A binder for this site on a Streptomyces protein containing an RNA polymerase sigma factor 70 region 4 type 2 domain faces mixed chemistry. The target's helices present aliphatic and aromatic side chains, but these lie beside charged residues and the polar backbone at the start of the chain shown. Covering such a surface displaces water from both kinds of group.

Target sequence: MRNESRYIQYARARSLAPGAARGVVDSVLRALVDDWPRIIMSDRPASEAWRILTRRVAAARNSPPFRDDRGTDAVHRALEGQEADVFLLRYRMSLSLEETADLMGLEVPAVTVALRKGMSDLLDPQ

Starting design, a 66-residue minibinder: MRRRRSRREERRRERIRAIRRYLKRQLRTAKEARRSGGPSASEADWMEDMARILLRALDEWEEELR

Structure prediction before any mutation:
């Protein structure tokens, strides 16, 4: 059940309330079941699943009654989506490089590159 | 001795059965790959965990649909 818990933690880190985070993840699981034969035959099933999650979390953030008045997801404003996701998983959720790579369907070197680029971009904010 | 059942309901029940069967096979395959220490052990771990999650979700949804 690690992946489901991590999906919920990601939605929570993206500022969704606990009920909303659970609801979004449930909708992701329904989409995965409906499309599973196609997803599992893809080159990187974890990456396909991750894309579905990030899209639905973003959609939930754009739907009433969601409000992010505190800017708690400042990382996604400052960085590209993949870089921001890697940063959030590594440092907000404390996942290892391998755990981050597995959850996002990336290879570890790609995670490392994204972290270095994201760190560079944050240190040079202008 | 046929009973009336919508074509949509029959197709949905068949789809659910097929997906469940596929997920159960995936779970067994992932367990075997992990124990043998194959080259994709971490992918097998993700696949096993996801198969367990989806099987549980599918069971819950069947209860709701009844």
């Amino acid at each position: 059940m690690r992946n489901e818990s991590r999906y919920i933690q990601y939605a929570r880190a993206r500022s969704l309330a606990p009920g909303a985070a659970r609801g979004v993840v449930d909708s992701v699981l329904r989409a995965l079941v409906d499309d599973w034969p196609r997803i599992i035959m893809s080159d990187r099933p974890a990456s396909e699943a991750w894309r579905i999650l990030t899209r639905r979390v973003a959609a939930a953030r754009n739907s009433p009654p969601f409000r992010d008045d505190r800017g708690t997801d400042a990382v996604h404003r400052a960085l590209e989506g993949q870089e921001a996701d890697v940063f959030l998983l590594r440092y907000r959720m404390s996942l290892s490089l391998e755990e981050t790579a597995d959850l996002m369907g990336l290879e570890v070197p790609a995670v490392t590159v994204a972290l270095r680029k994201g760190m560079s971009d944050l240190l040079d904010p202008q | 001795m046929r009973r009336r059942r919508s074509r949509r309901e029959e197709r949905r029940r068949e789809r659910i059965r097929a997906i469940r069967r596929y997920l159960k096979r995936q779970l067994r395959t992932a367990k075997e790959a992990r124990r043998s220490g194959g080259p994709s052990a971490s992918e097998a771990d993700w696949m096993e965990d996801m198969a367990r999650i989806l099987l549980r979700a599918l069971d819950e949804w069947e209860e709701e649909l009844r």

Binder helix 1 meets the target around V33, W36 and I40, while helix 2 runs past the target's first residues and along its L29 to W36 stretch. All structures and outcomes here are model predictions, not experimental results. Each step edits the current lead, the best design so far, and is compared with it.

Step 1. By the model's reckoning, the L54I variant is a far weaker binder than the current lead. L54, on binder helix 2, nestles among target L29, L32, V33 and W36. With isoleucine there is no reliable placement of the binder, and so no new contacts to read. The two side chains are isomers, which suggests that shape matters here and that branching next to the backbone fits poorly. L54 stays.

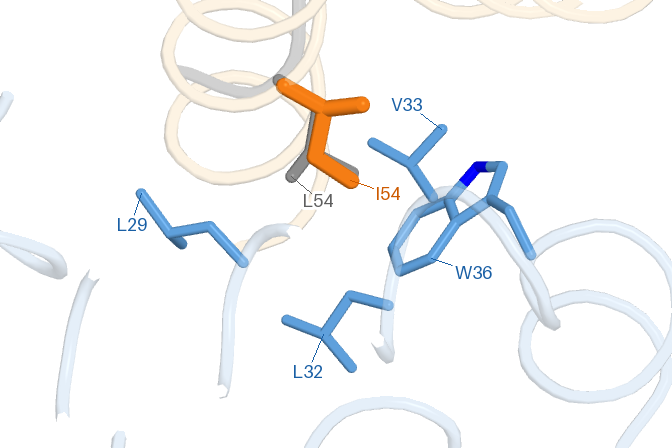
L54I laid onto the earlier design's pose, with the old side chain gray, the new one orange and target L29, L32, V33 and W36 blue. In every panel, a dashed line is a polar contact in that particular model; the text counts only contacts that most of the models share.

Step 2. S42G vs. the current lead, in predicted binding: advantage to the variant. Serine at this helix 2 position only grazes target D102, and glycine does the same. Removing the side chain may ease the approach or let the backbone adjust, but the contacts do not explain the gain. S42G is carried forward.

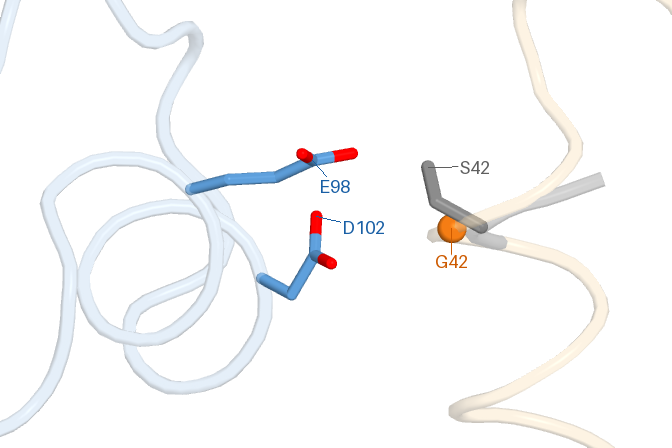
S42G near target E98 and D102.

Step 3. D49N: a worse binder, as modelled. Binder D49 lies against target M1, R2 and N3, hydrogen bonding to their backbone and also to the N3 side chain. The asparagine variant cannot be placed with confidence. A carboxylate suits the exposed NH groups at the start of a helix, and a neutral amide of similar size probably caps them less well. D49 stays.

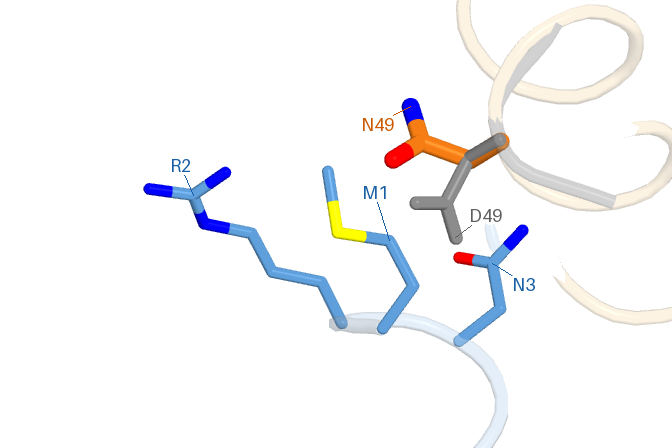
D49N beside target M1, R2 and N3.

Step 4. Note: A57V is expected to strengthen the complex with the target. Alanine at this helix 2 position makes no lasting contact, whereas valine reaches target L29, R30 and V33. Binder W46 also gains packing against target N3, and binder W61 against target D34. The added methyl groups seem to fill a gap and extend the nonpolar interface. The current lead becomes S42G+A57V.

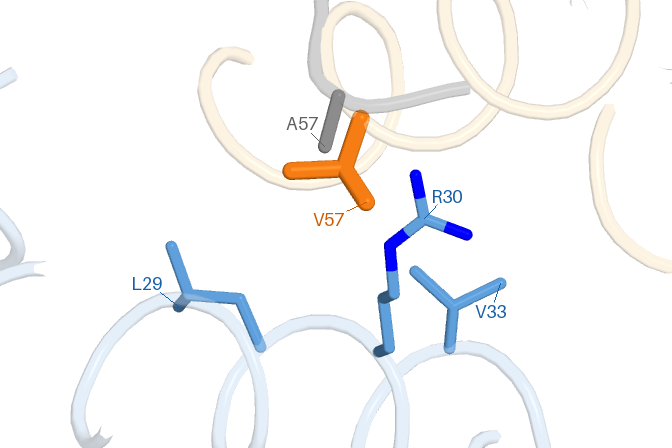
A57V with target L29, R30 and V33.

Step 5. I19L has essentially no effect on predicted binding to the target. On binder helix 1, isoleucine rests against target V33; leucine keeps that contact and adds target P37. The extra contact brings no clear benefit, so this position appears to accept either aliphatic shape. The current lead keeps I19.

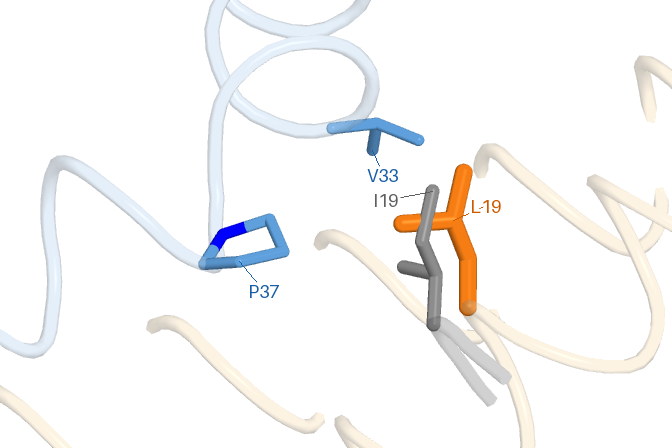
I19L with target V33 and P37.

Step 6. By the model's reckoning, the M50L variant binds far more weakly than the current lead. Binder M50 extends from helix 2 to target N3, Y7, L32 and W36. Leucine retains only N3, and the backbone hydrogen bond between binder W46 and target N3 disappears. Methionine's long, flexible chain probably enters a recess that the shorter, forked leucine cannot fill. M50 stays.

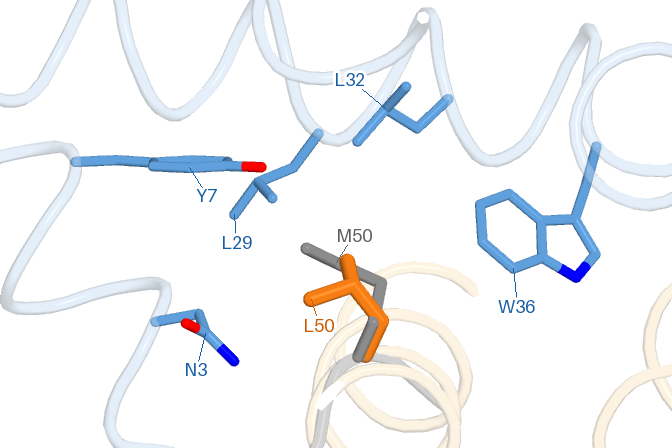
M50L among target N3, Y7, L29, L32 and W36.

Step 7. E64I vs. the current lead, in computed binding: a large advantage to the lead. E64, near the end of binder helix 2, forms a salt bridge with target R30, while isoleucine finds no stable partner. Binder V57 also loses target R30, and binder D49 loses its packing against target M1 and its hydrogen bond to the target R2 backbone. The charge pair may help seat the whole helix. E64 stays.

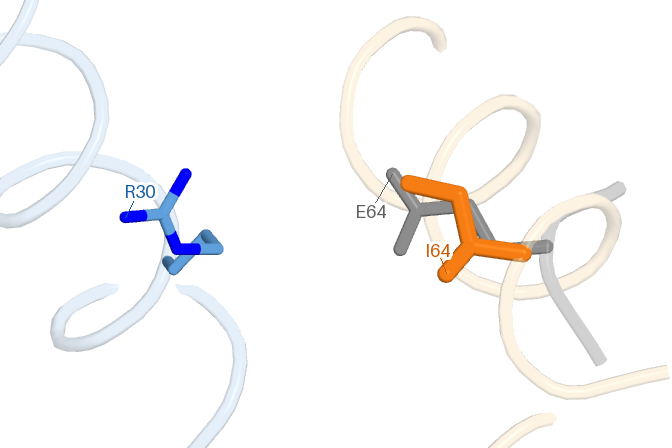
E64I beside target R30.

Step 8. L23Y: a much worse binder in the prediction. L23, on binder helix 1, leans on target W36, but tyrosine holds no consistent contact. Binder Q26 loses its hydrogen bond and packing with W36, and the salt bridge from binder D45 to target R2 breaks, although binder L58 gains target V33. The ring is plausibly too bulky for the space and shifts the binder. L23 stays.

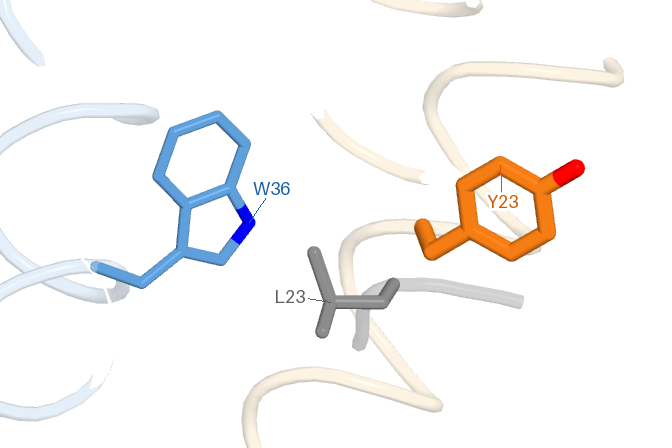
L23Y beside target W36.

Step 9. Note: R56H is expected to weaken the complex. Arginine reaches from binder helix 2 to form a salt bridge with target E4; histidine lies against target M1 instead. Being shorter and mostly uncharged at neutral pH, histidine apparently gives up more in charge pairing than it recovers in packing. R56 stays.

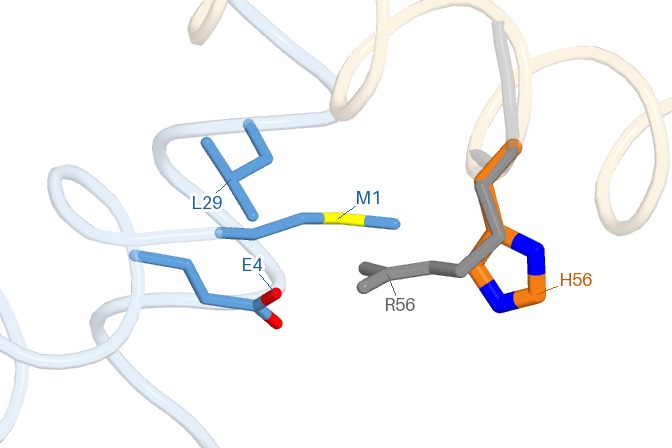
R56H with target M1, E4 and L29.

Step 10. D49W is strongly unfavorable for modelled binding to the target. The binder's aspartate is hydrogen bonded to target M1, R2 and N3, and with tryptophan no dependable arrangement of the complex emerges. An indole cannot accept those bonds as a carboxylate does, and it probably crowds the site. Together with D49N, this points to a need for a compact, negatively charged group. D49 stays.

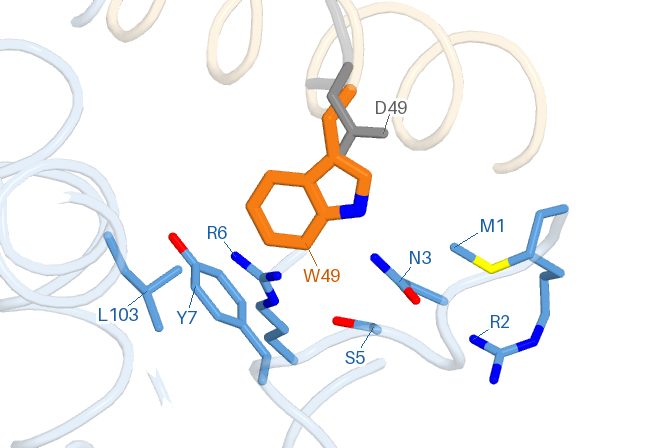
D49W with target M1, R2, N3, S5, R6, Y7 and L103.

Step 11. By the model's reckoning, the W61M variant is a stronger binder than the current lead. Tryptophan, late in binder helix 2, contacts target V33 and D34. Methionine keeps V33 and exchanges D34 for target R30. A flexible nonpolar chain may fit along the arginine's aliphatic stem better than a rigid ring fits beside the aspartate. The current lead becomes S42G+A57V+W61M.

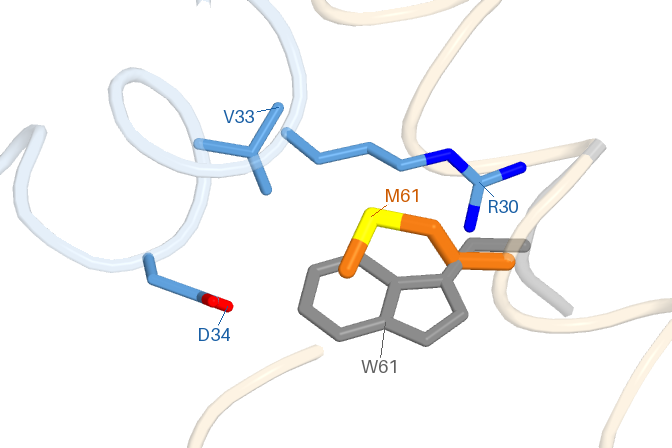
W61M with target R30, V33 and D34.

Step 12. L54V vs. the current lead, in predicted binding: the lead wins by a wide margin. Valine still touches target V33 and W36 but loses leucine's contacts with L29 and L32. Binder W46 stops packing against target N3, while binder I19 picks up target D34. Both valine and isoleucine branch next to the backbone, so this pocket likely needs bulk farther out, where leucine carries it. L54 stays.

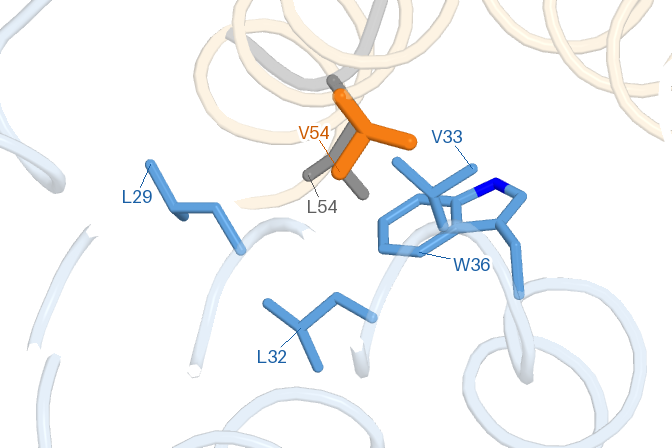
L54V among target L29, L32, V33 and W36.

Step 13. L23A: a worse binder, by computation. Alanine only brushes target W36, which leucine packs against. Farther away, binder M61 loses target R30, and binder E60 no longer sits near the like-charged target D26. A methyl group seems too small to cover the tryptophan, and any relief of repulsion fails to compensate. L23 stays.

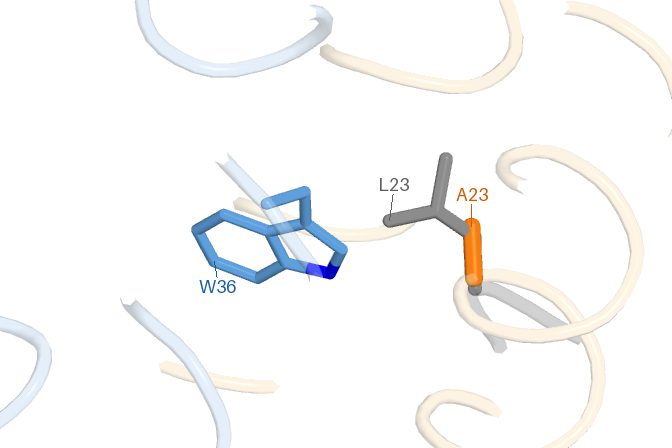
L23A beside target W36.

Step 14. Note: E60V is expected to leave the strength of the complex about unchanged. Glutamate on binder helix 2 sits close to target D26, another negative charge; valine removes that pairing and just skims target R30. Water may already screen the repulsion, leaving little to gain, and valine adds almost no packing. The current lead keeps E60.

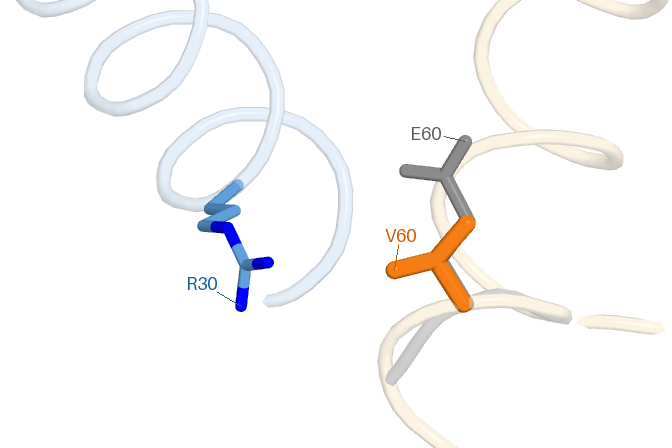
E60V near target R30.

Step 15. I53T has no appreciable effect on computed binding to the target. From binder helix 2, isoleucine contacts target M1, N3, E4 and L29, whereas threonine keeps E4 and L29. These partly polar surroundings may tolerate a smaller side chain with a hydroxyl and the same branching. Touching many residues need not make a side chain essential. The current lead keeps I53.

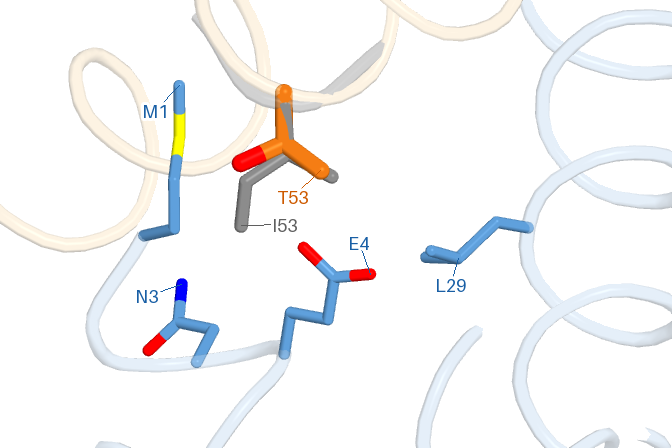
I53T with target M1, N3, E4 and L29.

Step 16. By the model's reckoning, the A51S variant is about as good a binder as the current lead. Neither residue at this helix 2 position engages the target consistently. Binder M47 gains contact with target W36, while binder Q26 loses its hydrogen bond and packing there. These indirect changes may offset each other, or each may matter little. The current lead keeps A51.

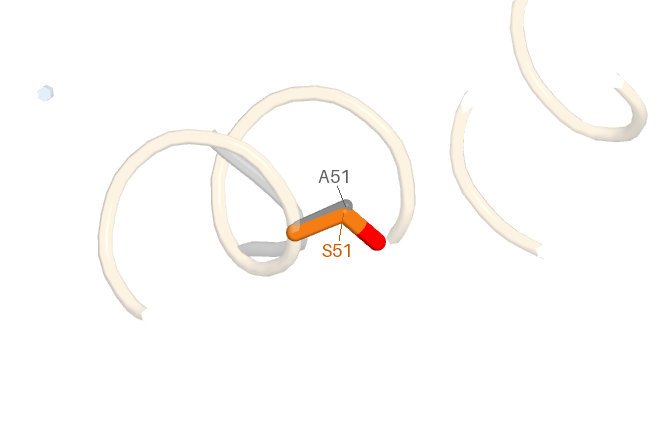
A51S, with no target residue close enough to be drawn.

Step 17. W46M vs. the current lead, in modelled binding: a large advantage to the lead. W46, on binder helix 2, spreads across target N3, W36, P45, A46 and A49 and has a backbone hydrogen bond with N3. The methionine variant yields no trustworthy bound structure. A slender chain presumably cannot replace the broad, rigid indole here, even though the same substitution helps at binder position 61. W46 stays.

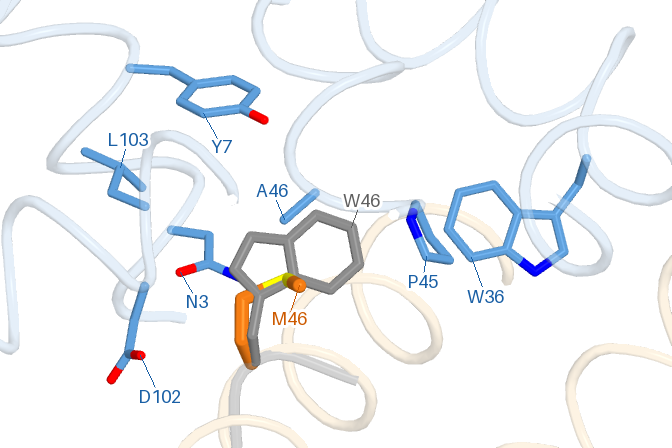
W46M laid onto the earlier design's pose, with target N3, Y7, W36, P45, A46, D102 and L103.

Step 18. L23K: a far worse binder, as predicted. Lysine gives up leucine's contact with target W36 and settles on nothing else. Binder R15 loses its hydrogen bond to the target D34 backbone, binder Q26 leaves target I40, and binder D45 loses its salt bridge with target R2. A charge is probably costly in this nonpolar spot. With tyrosine and alanine also faring worse, the position seems to call for a medium-sized aliphatic side chain. L23 stays.

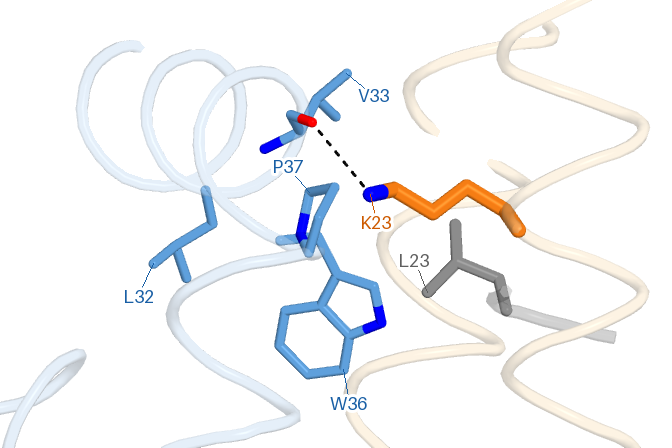
L23K with target L32, V33, W36 and P37.

The best design overall is S42G+A57V+W61M. It is predicted to bind far better than the starting design, and its interface is modelled with confidence.

Final sequence: MRRRRSRREERRRERIRAIRRYLKRQLRTAKEARRSGGPSAGEADWMEDMARILLRVLDEMEEELR

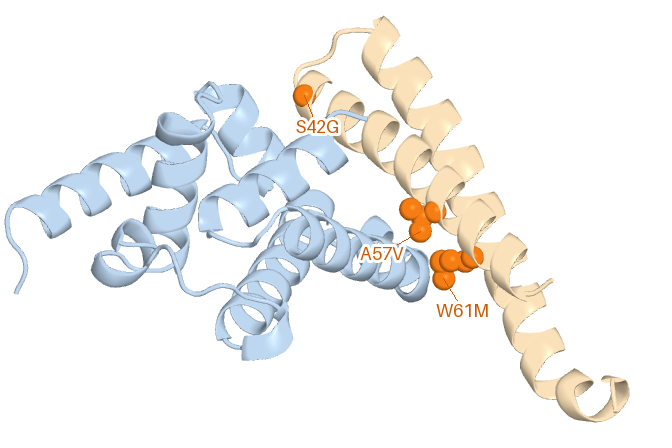
The whole final complex, with the target pale blue, the binder pale orange and the edits S42G, A57V and W61M as orange spheres.

The predictions favor a closely fitted nonpolar core around target L29, L32, V33 and W36. On the binder, that means a broad aromatic ring at 46, a long flexible methionine at 50, and leucines at 23 and 54. Valine at 57 and methionine at 61 extend this surface over target R30 and V33. Glycine is preferred to serine at binder position 42, for reasons the contacts leave open.

Around the core, they favor well-placed charges: binder D49 against the backbone of the target's first residues, binder R56 opposite target E4, and binder E64 opposite target R30. Binder positions 19, 51, 53 and 60 each tolerate the one alternative tried. The predictions argue against neutralizing binder position 49, 56 or 64, branching next to the backbone at 54, shortening the reach of 50, removing the ring at 46, or putting a tiny, bulky or charged side chain at 23.